Engineer: The target is a DinB family protein from Flavobacteriaceae: MDYLFTILIQNRKLLYAILRKTRTEDLFVIPDGFRNHLYWNIAHVVVTQQLITYGLSDLPLKVPPDWVKRYAKGTVPDNEAVPDSEITQLEELLLATIEQTREDFRNGIFKTYKAYTTSTGVRLGSLEEALAFNVYHEGLHLGAVLALKKAINA
The starting minibinder is: QDDMDMVLNMFEKNAKPPNPLALKALLGIVQFFEANLDMTPKQRKKLKAIKKTLEKRIKEAEQ

The two are predicted to dock like this:
């Protein structure tokens, strides 16, 4: 299990670096051929990790509740400006959410898991299966972020 | 280019652990990158090498 958290943490560090080094206006550009932007993808990995771990374990999420409405699967960016205070909070939560989940896993906080089948047909029947899927899912969104960066800089 | 190189270095670093679940998750990401992302020929060669390492390590872990 430690290797799944190692990969997740390293992936989150890359997303954190991209979030911090990207000009604020570029975070919200939706290039031709894309349905969303850099910021949505980064926030989406944080929200989804919380939903498939804490949410499906009947535990409180560690992210602001309105982020689920804005960044969960099936959402698209709206035209509302994201305040700098939220961007700062996302920077903090990128690492903090994975570190907290690692600590909670080690302390036996996750007791039950509601079985769930993802839109791609992957069944999550345990927290361990959810963590493995999450590694894959966050990697896909890292790929989307890299593709967006290339398109924005074209 | 720097970002893709950093990502590929991270994949390469993590292709070594004996945990088959982590190796399989990473292989899924690598296959997605190979099929869907633009990268330089040098980067694509490195991704292919990482893929081969993951496949070998998964096979070893299953024996």
């Amino acid at each position: 299990m430690d290797y799944l958290f190692t990969i997740l943490i390293q992936n989150r560090k890359l997303l954190y670096a991209i979030l911090r080094k990207t000009r604020t206006e570029d975070l919200f550009v939706i290039p031709d051929g894309f349905r969303n932007h850099l910021y949505w993808n980064i926030a989406h990995v944080v929200v989804t990790q919380q939903l498939i771990t804490y949410g499906l374990s009947d535990l409180p999420l560690k992210v602001p509740p309105d982020w689920v409405k804005r960044y969960a699967k099936g959402t698209v960016p709206d035209n509302e400006a994201v305040p700098d205070s939220e961007i700062t909070q996302l920077e903090e939560l990128l690492l903090a959410t994975i570190e907290q989940t690692r600590e909670d896993f080690r302390n036996g906080i996750f007791k039950t898991y509601k079985a769930y089948t993802t839109s791609t047909g992957v069944r999550l029947g345990s927290l361990e299966e959810a963590l493995a899927f999450n590694v894959y899912h966050e990697g896909l969104h890292l790929g989307a972020v890299l593709a967006l960066k290339k398109a924005i800089n074209a | 280019q720097d970002d893709m190189d950093m990502v590929l270095n991270m994949f390469e670093k993590n292709a070594k652990p004996p945990n088959p679940l982590a190796l399989k998750a990473l292989l899924g990401i690598v296959q997605f990158f190979e099929a869907n992302l633009d990268m330089t020929p040098k980067q694509r060669k490195k991704l292919k090498a990482i893929k081969k390492t993951l496949e070998k390590r998964i096979k070893e872990a299953e024996q």

Analyst: All structures and binding effects discussed here are computed rather than measured.

Engineer: Is the binder edit p.Leu37Met neutral as far as binding goes?

Analyst: No, it's predicted to be detrimental. In the parent, the best design so far, loop residue Leu37 rests against target Gly143. With methionine, no reliable bound arrangement emerges, so the cause is unclear. The starting design stays.

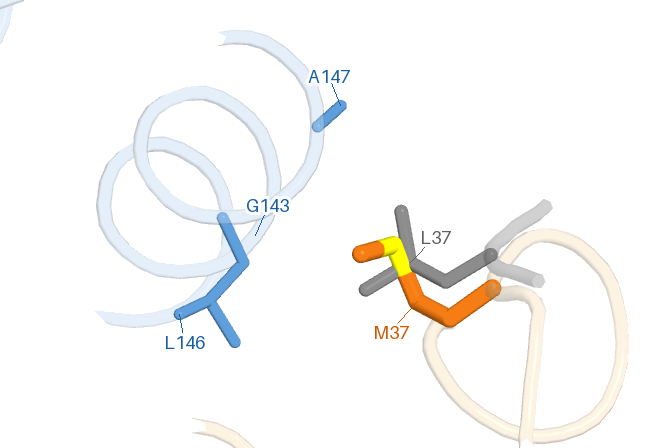
Binder edit p.Leu37Met near target Gly143, Leu146 and Ala147, with the old side chain gray, the new one orange and target residues blue. These views use one predicted model apiece and draw its polar contacts as dashes; the text goes by what most predictions agree on, which may be fewer bonds.

Engineer: Does p.Ala25Met + p.Leu37Gln make this a weaker binder?

Analyst: Yes, weaker in the prediction, so neither edit is kept. The parent's Ala25, in helix 2, meets target Val135, and its Leu37 meets target Gly143. The variant's placement is uncertain. Methionine may crowd its site, or glutamine may be too polar, but the effects can't be separated.

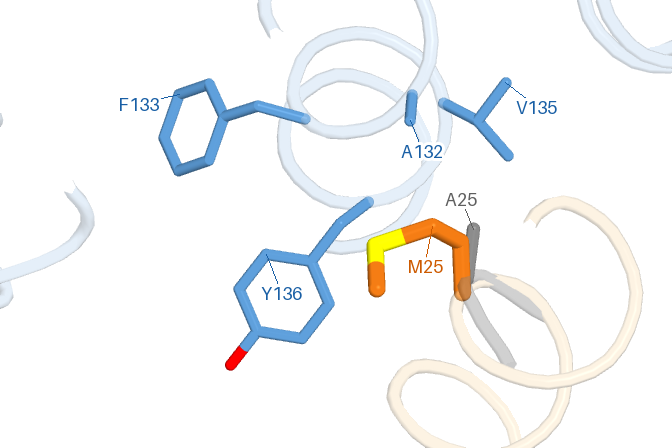
Binder edit p.Ala25Met near target Ala132, Phe133, Val135 and Tyr136.

Engineer: Does the p.Pro17Ile + p.Leu37Met variant enhance binding?

Analyst: Yes, it enhances predicted binding and becomes the parent. In the binder's loop, Pro17 touches target Tyr3, whereas isoleucine also reaches target Ile7. Binder Met37 still meets target Gly143, though some contacts elsewhere lapse, including binder Met10 with target Asn11. Since p.Leu37Met alone does worse, the gain points to Ile17, probably through added hydrophobic burial.

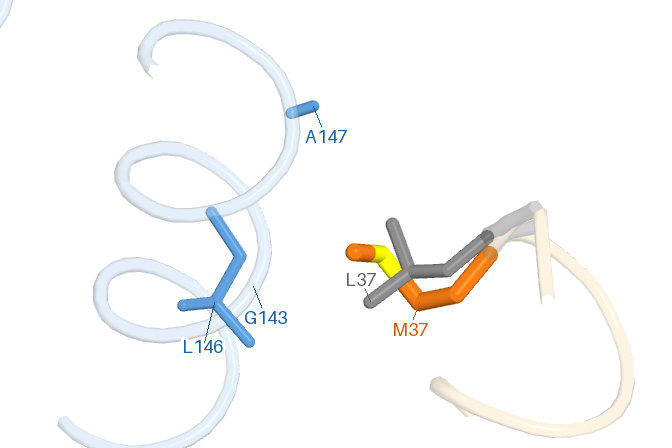
Binder edit p.Leu37Met near target Gly143, Leu146 and Ala147.

Engineer: Tell me what p.Asp38Asn does to affinity for the target.

Analyst: It lowers predicted affinity, so Asp38 stays. Either loop side chain only grazes target Lys150, so the contacts explain little. Removing the negative charge may weaken an attraction to that lysine.

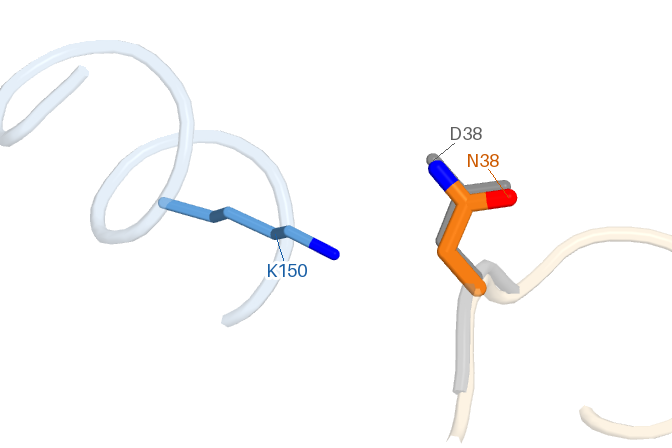
Binder edit p.Asp38Asn near target Lys150.

Engineer: Does the p.Asn14Leu variant bind less or more avidly than the parent?

Analyst: Far more avidly, by prediction, and it becomes the parent. Binder Asn14, in helix 1, lies against target Ile7, while leucine packs against both Ile7 and Gln10. A nonpolar side chain probably suits the isoleucine and the glutamine's carbon stem better. Elsewhere, binder Asp3, Met10 and Phe33 gain packing with target Lys149, Asn11 and Leu142, respectively.

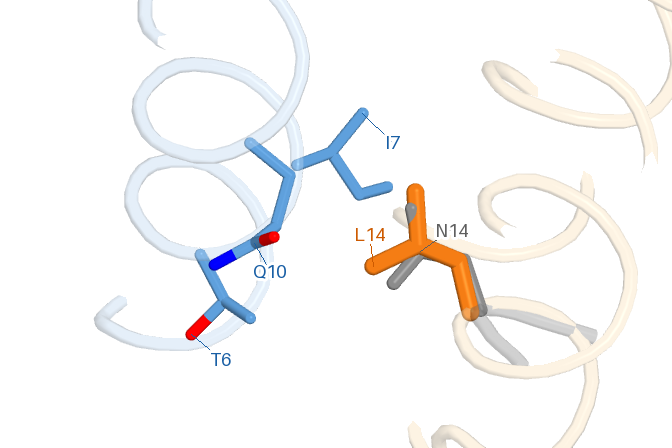
Binder edit p.Asn14Leu near target Thr6, Ile7 and Gln10.

Engineer: Is p.Met10Phe a neutral change for binding?

Analyst: No, it's predicted to be highly detrimental, and Met10 stays. From helix 1, methionine spans target Gln10, Asn11 and Leu14, whereas phenylalanine retains only the target's Leu14. A flexible chain seems to follow this surface better than a rigid ring. A new contact between binder Met37 and target Ala147 doesn't compensate.

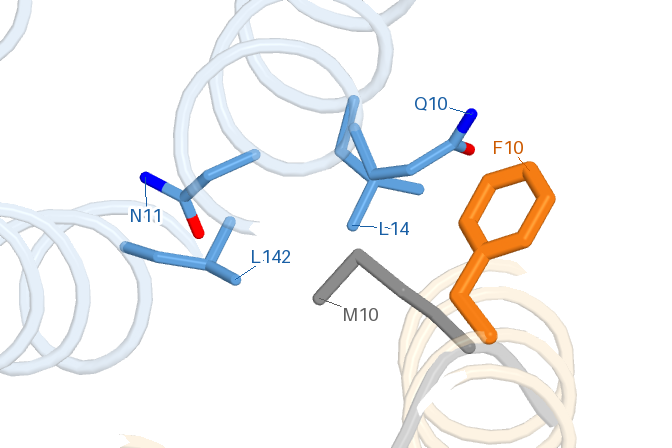
Binder edit p.Met10Phe near target Gln10, Asn11, Leu14 and Leu142.

Engineer: Does p.Met37Phe + p.Asp38Gly weaken binding?

Analyst: Yes, modelled binding is much weaker, and the parent stands. Its Met37 sits on target Gly143, and its Asp38 now forms a salt bridge with target Lys150. The variant can't be placed reliably. Ring bulk, lost charge or a looser loop could each contribute.

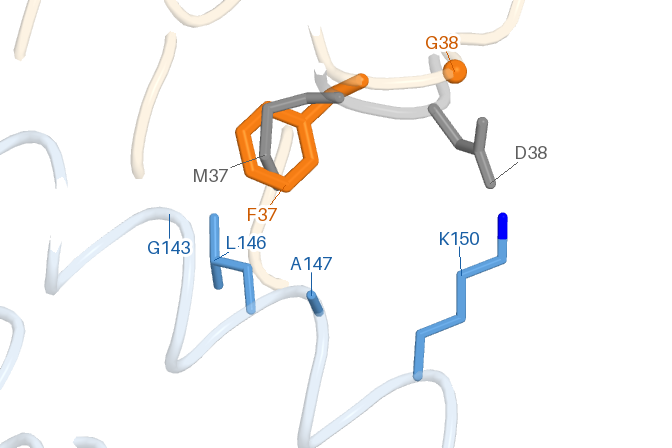
Binder edits p.Met37Phe + p.Asp38Gly near target Gly143, Leu146, Ala147 and Lys150.

Engineer: Does p.Ala22Trp + p.Phe33Thr enhance binding?

Analyst: No, it greatly reduces predicted binding, and both edits are dropped. In the parent's helix 2, Ala22 touches target Tyr3 and Phe33 covers target Leu142, Gly143 and Leu146. The variant's contacts are uncertain. Tryptophan may clash and threonine may leave a gap, but this trial isolates neither.

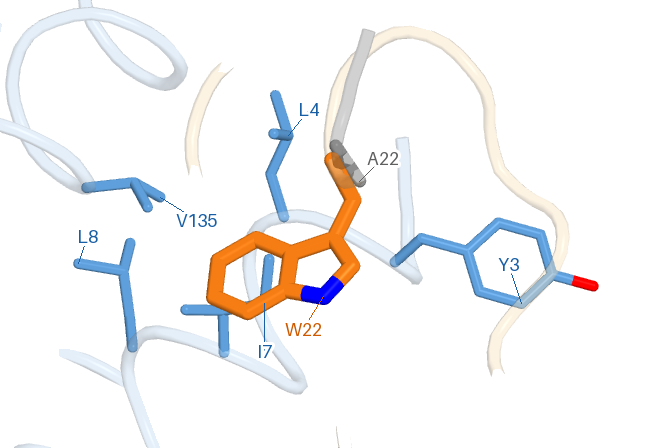
Binder edit p.Ala22Trp, overlaid on the parent's pose, near target Tyr3, Leu4, Ile7, Leu8 and Val135.

Engineer: Tell me what p.Met37Tyr does to affinity.

Analyst: It sharply lowers computed affinity, so Met37 remains. Methionine lies over target Gly143, while the tyrosine variant yields no dependable complex. Glycine leaves the target's helical backbone exposed, and a bulky, rigid ring may fit poorly so close to it.

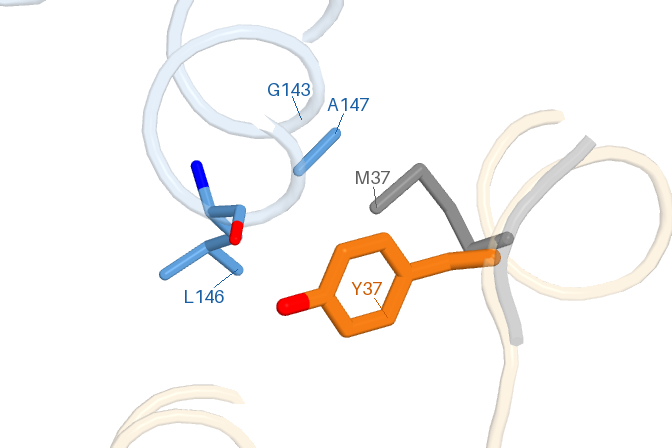
Binder edit p.Met37Tyr near target Gly143, Leu146 and Ala147.

Engineer: Would the p.Val7Ala variant bind less or more avidly than the parent?

Analyst: More avidly, the prediction says, making it the new parent. Binder Val7, in helix 1, presses on target Leu142 and Leu146. Alanine merely brushes those and the target's Leu14, while binder Met37 gains target Ala147. Reduced contact doesn't itself explain a gain. Alanine favors helices more than valine does, and its smaller size may let the binder settle better.

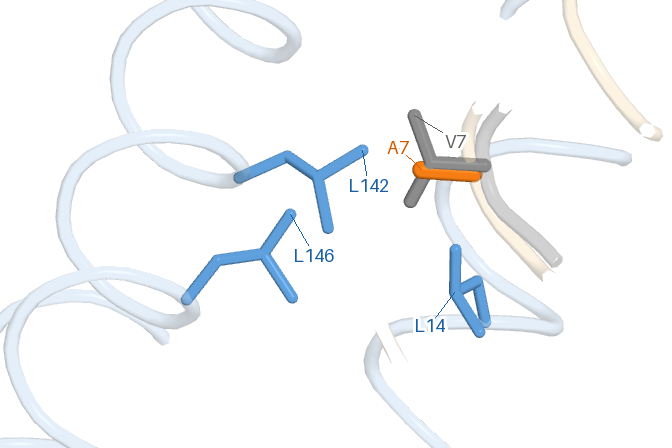
Binder edit p.Val7Ala near target Leu14, Leu142 and Leu146.

Engineer: Is p.Ile29Met neutral as far as binding goes?

Analyst: Yes, roughly neutral in the prediction, so the parent keeps Ile29. This helix 2 residue contacts target Val135, Tyr136 and Gly139. Methionine loses Tyr136 but holds the others, suggesting that a similarly sized hydrophobic chain can serve.

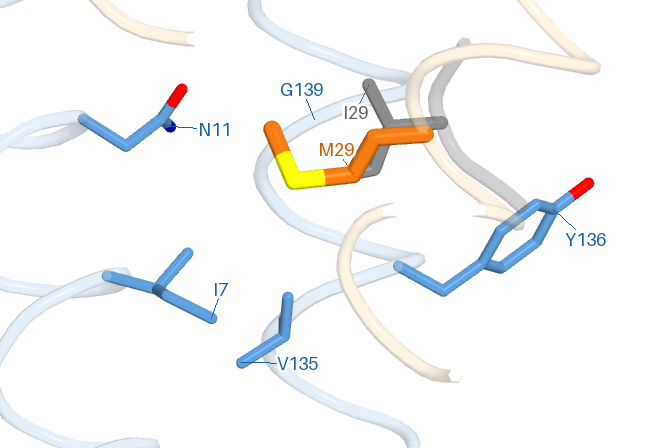
Binder edit p.Ile29Met near target Ile7, Asn11, Val135, Tyr136 and Gly139.

Engineer: Does p.Ala22Thr + p.Asp38Tyr make this a weaker binder?

Analyst: Yes, it's expected to be far weaker, and neither edit carries forward. Binder Ala22 rests on target Tyr3, and binder Asp38 skims target Lys150. The variant has no trustworthy placement. Branched threonine may crowd the site or strain the helix, and tyrosine removes a charge, so either could be responsible.

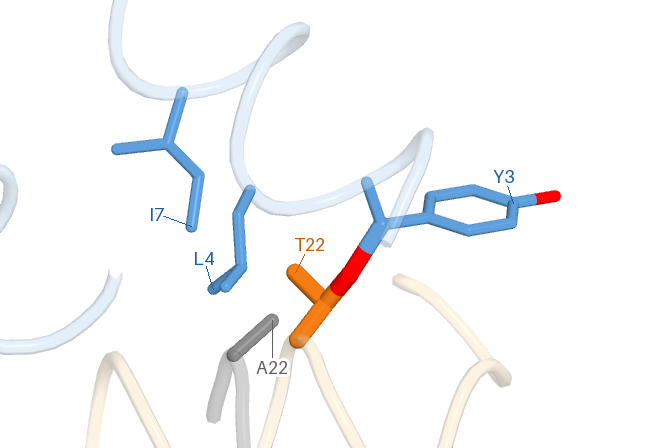
Binder edit p.Ala22Thr near target Tyr3, Leu4 and Ile7.

Engineer: Does the p.Pro18Asn + p.Met37Pro variant enhance binding?

Analyst: No, predicted binding falls steeply, and the parent is retained. Its Pro18 leans on target Tyr3, and its Met37 on target Gly143 and Ala147. How the variant sits is unresolved. Proline restricts the backbone, so removing or adding it could reshape either loop.

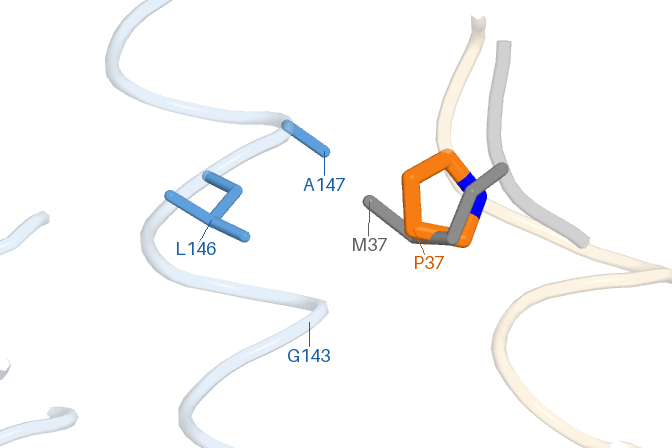
Binder edit p.Met37Pro near target Gly143, Leu146 and Ala147.

Engineer: Tell me what p.Asp38Ile does to affinity.

Analyst: It lowers predicted affinity greatly, so Asp38 stays. Isoleucine actually packs against target Lys150, which aspartate hardly reaches in this parent. Together with the asparagine result, that suggests charge or aspartate's loop geometry matters more here than packing.

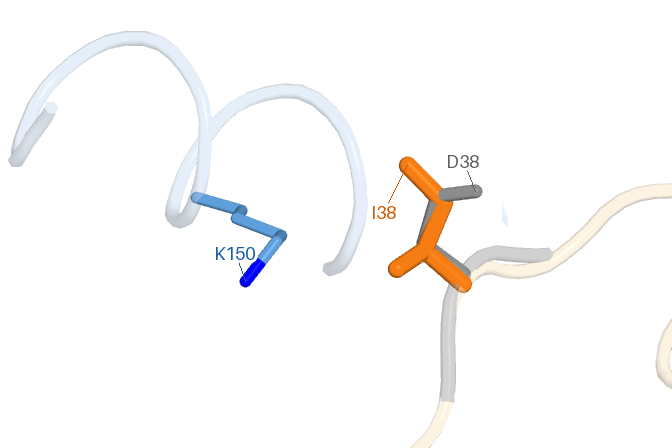
Binder edit p.Asp38Ile near target Lys150.

Engineer: Does the p.Phe33Ala variant bind less or more avidly than the parent?

Analyst: Far less avidly, as modelled, and it is set aside. The binder's ring spreads over target Leu142, Gly143 and Leu146, while alanine gives no convincing bound structure. Phenylalanine probably fills the hollow that glycine leaves beside the leucines, which a methyl group cannot do.

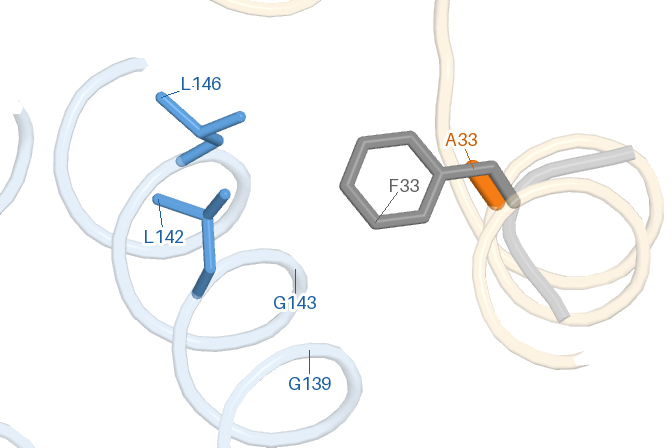
Binder edit p.Phe33Ala near target Gly139, Leu142, Gly143 and Leu146.

Engineer: Is p.Ile17His a neutral change for binding?

Analyst: No, it's predicted to be severely detrimental, and Ile17 stays. Isoleucine nestles against target Tyr3 and Ile7, whereas the histidine variant's position is uncertain. A flat, more polar ring likely matches this greasy patch poorly.

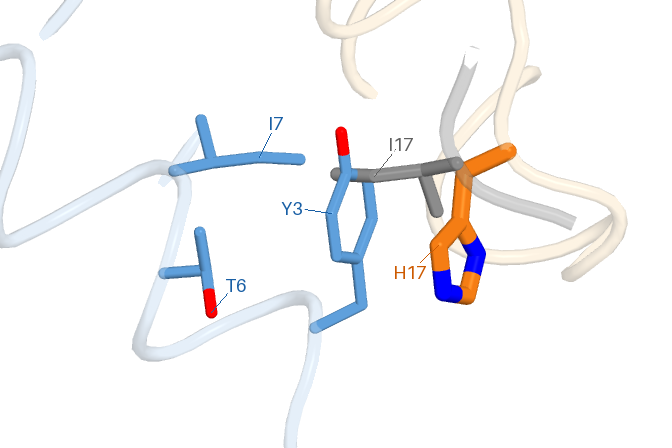
Binder edit p.Ile17His near target Tyr3, Thr6 and Ile7.

Engineer: Which design is best overall?

Analyst: The one carrying p.Val7Ala + p.Asn14Leu + p.Pro17Ile + p.Leu37Met, predicted to bind far better than the start: QDDMDMALNMFEKLAKIPNPLALKALLGIVQFFEANMDMTPKQRKKLKAIKKTLEKRIKEAEQ

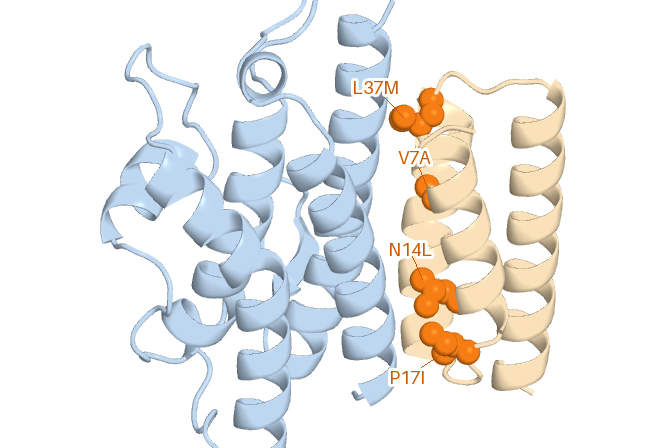
The whole final complex, with the target pale blue, the binder pale orange and side chains that differ from the start as orange spheres.

Engineer: What does this target want from a binder?

Analyst: The predictions favor well-fitted hydrophobic coverage of its helices. Around target Tyr3, Ile7, Gln10 and Asn11, that means aliphatic Leu14 and Ile17 and flexible Met10 on the binder. Along target Val135 to Leu146, it means isoleucine or methionine at binder position 29, a large ring like Phe33, and small alanine rather than valine at 7.

Acidic residues appear to suit the target's lysines. Binder Asp38 is favored near Lys150, and binder Asp3 forms modelled salt bridges with Lys21 and Lys149, though no trial tests it.

The predictions disfavor phenylalanine at binder position 10, histidine at 17, alanine at 33, tyrosine at 37 and uncharged replacements at 38. Position 37 seems to prefer an aliphatic chain, with no evidence that methionine beats leucine. Keeping binder Pro18, Ala22 and Ala25 looks prudent, although their replacements fare poorly in paired edits and are never tested alone.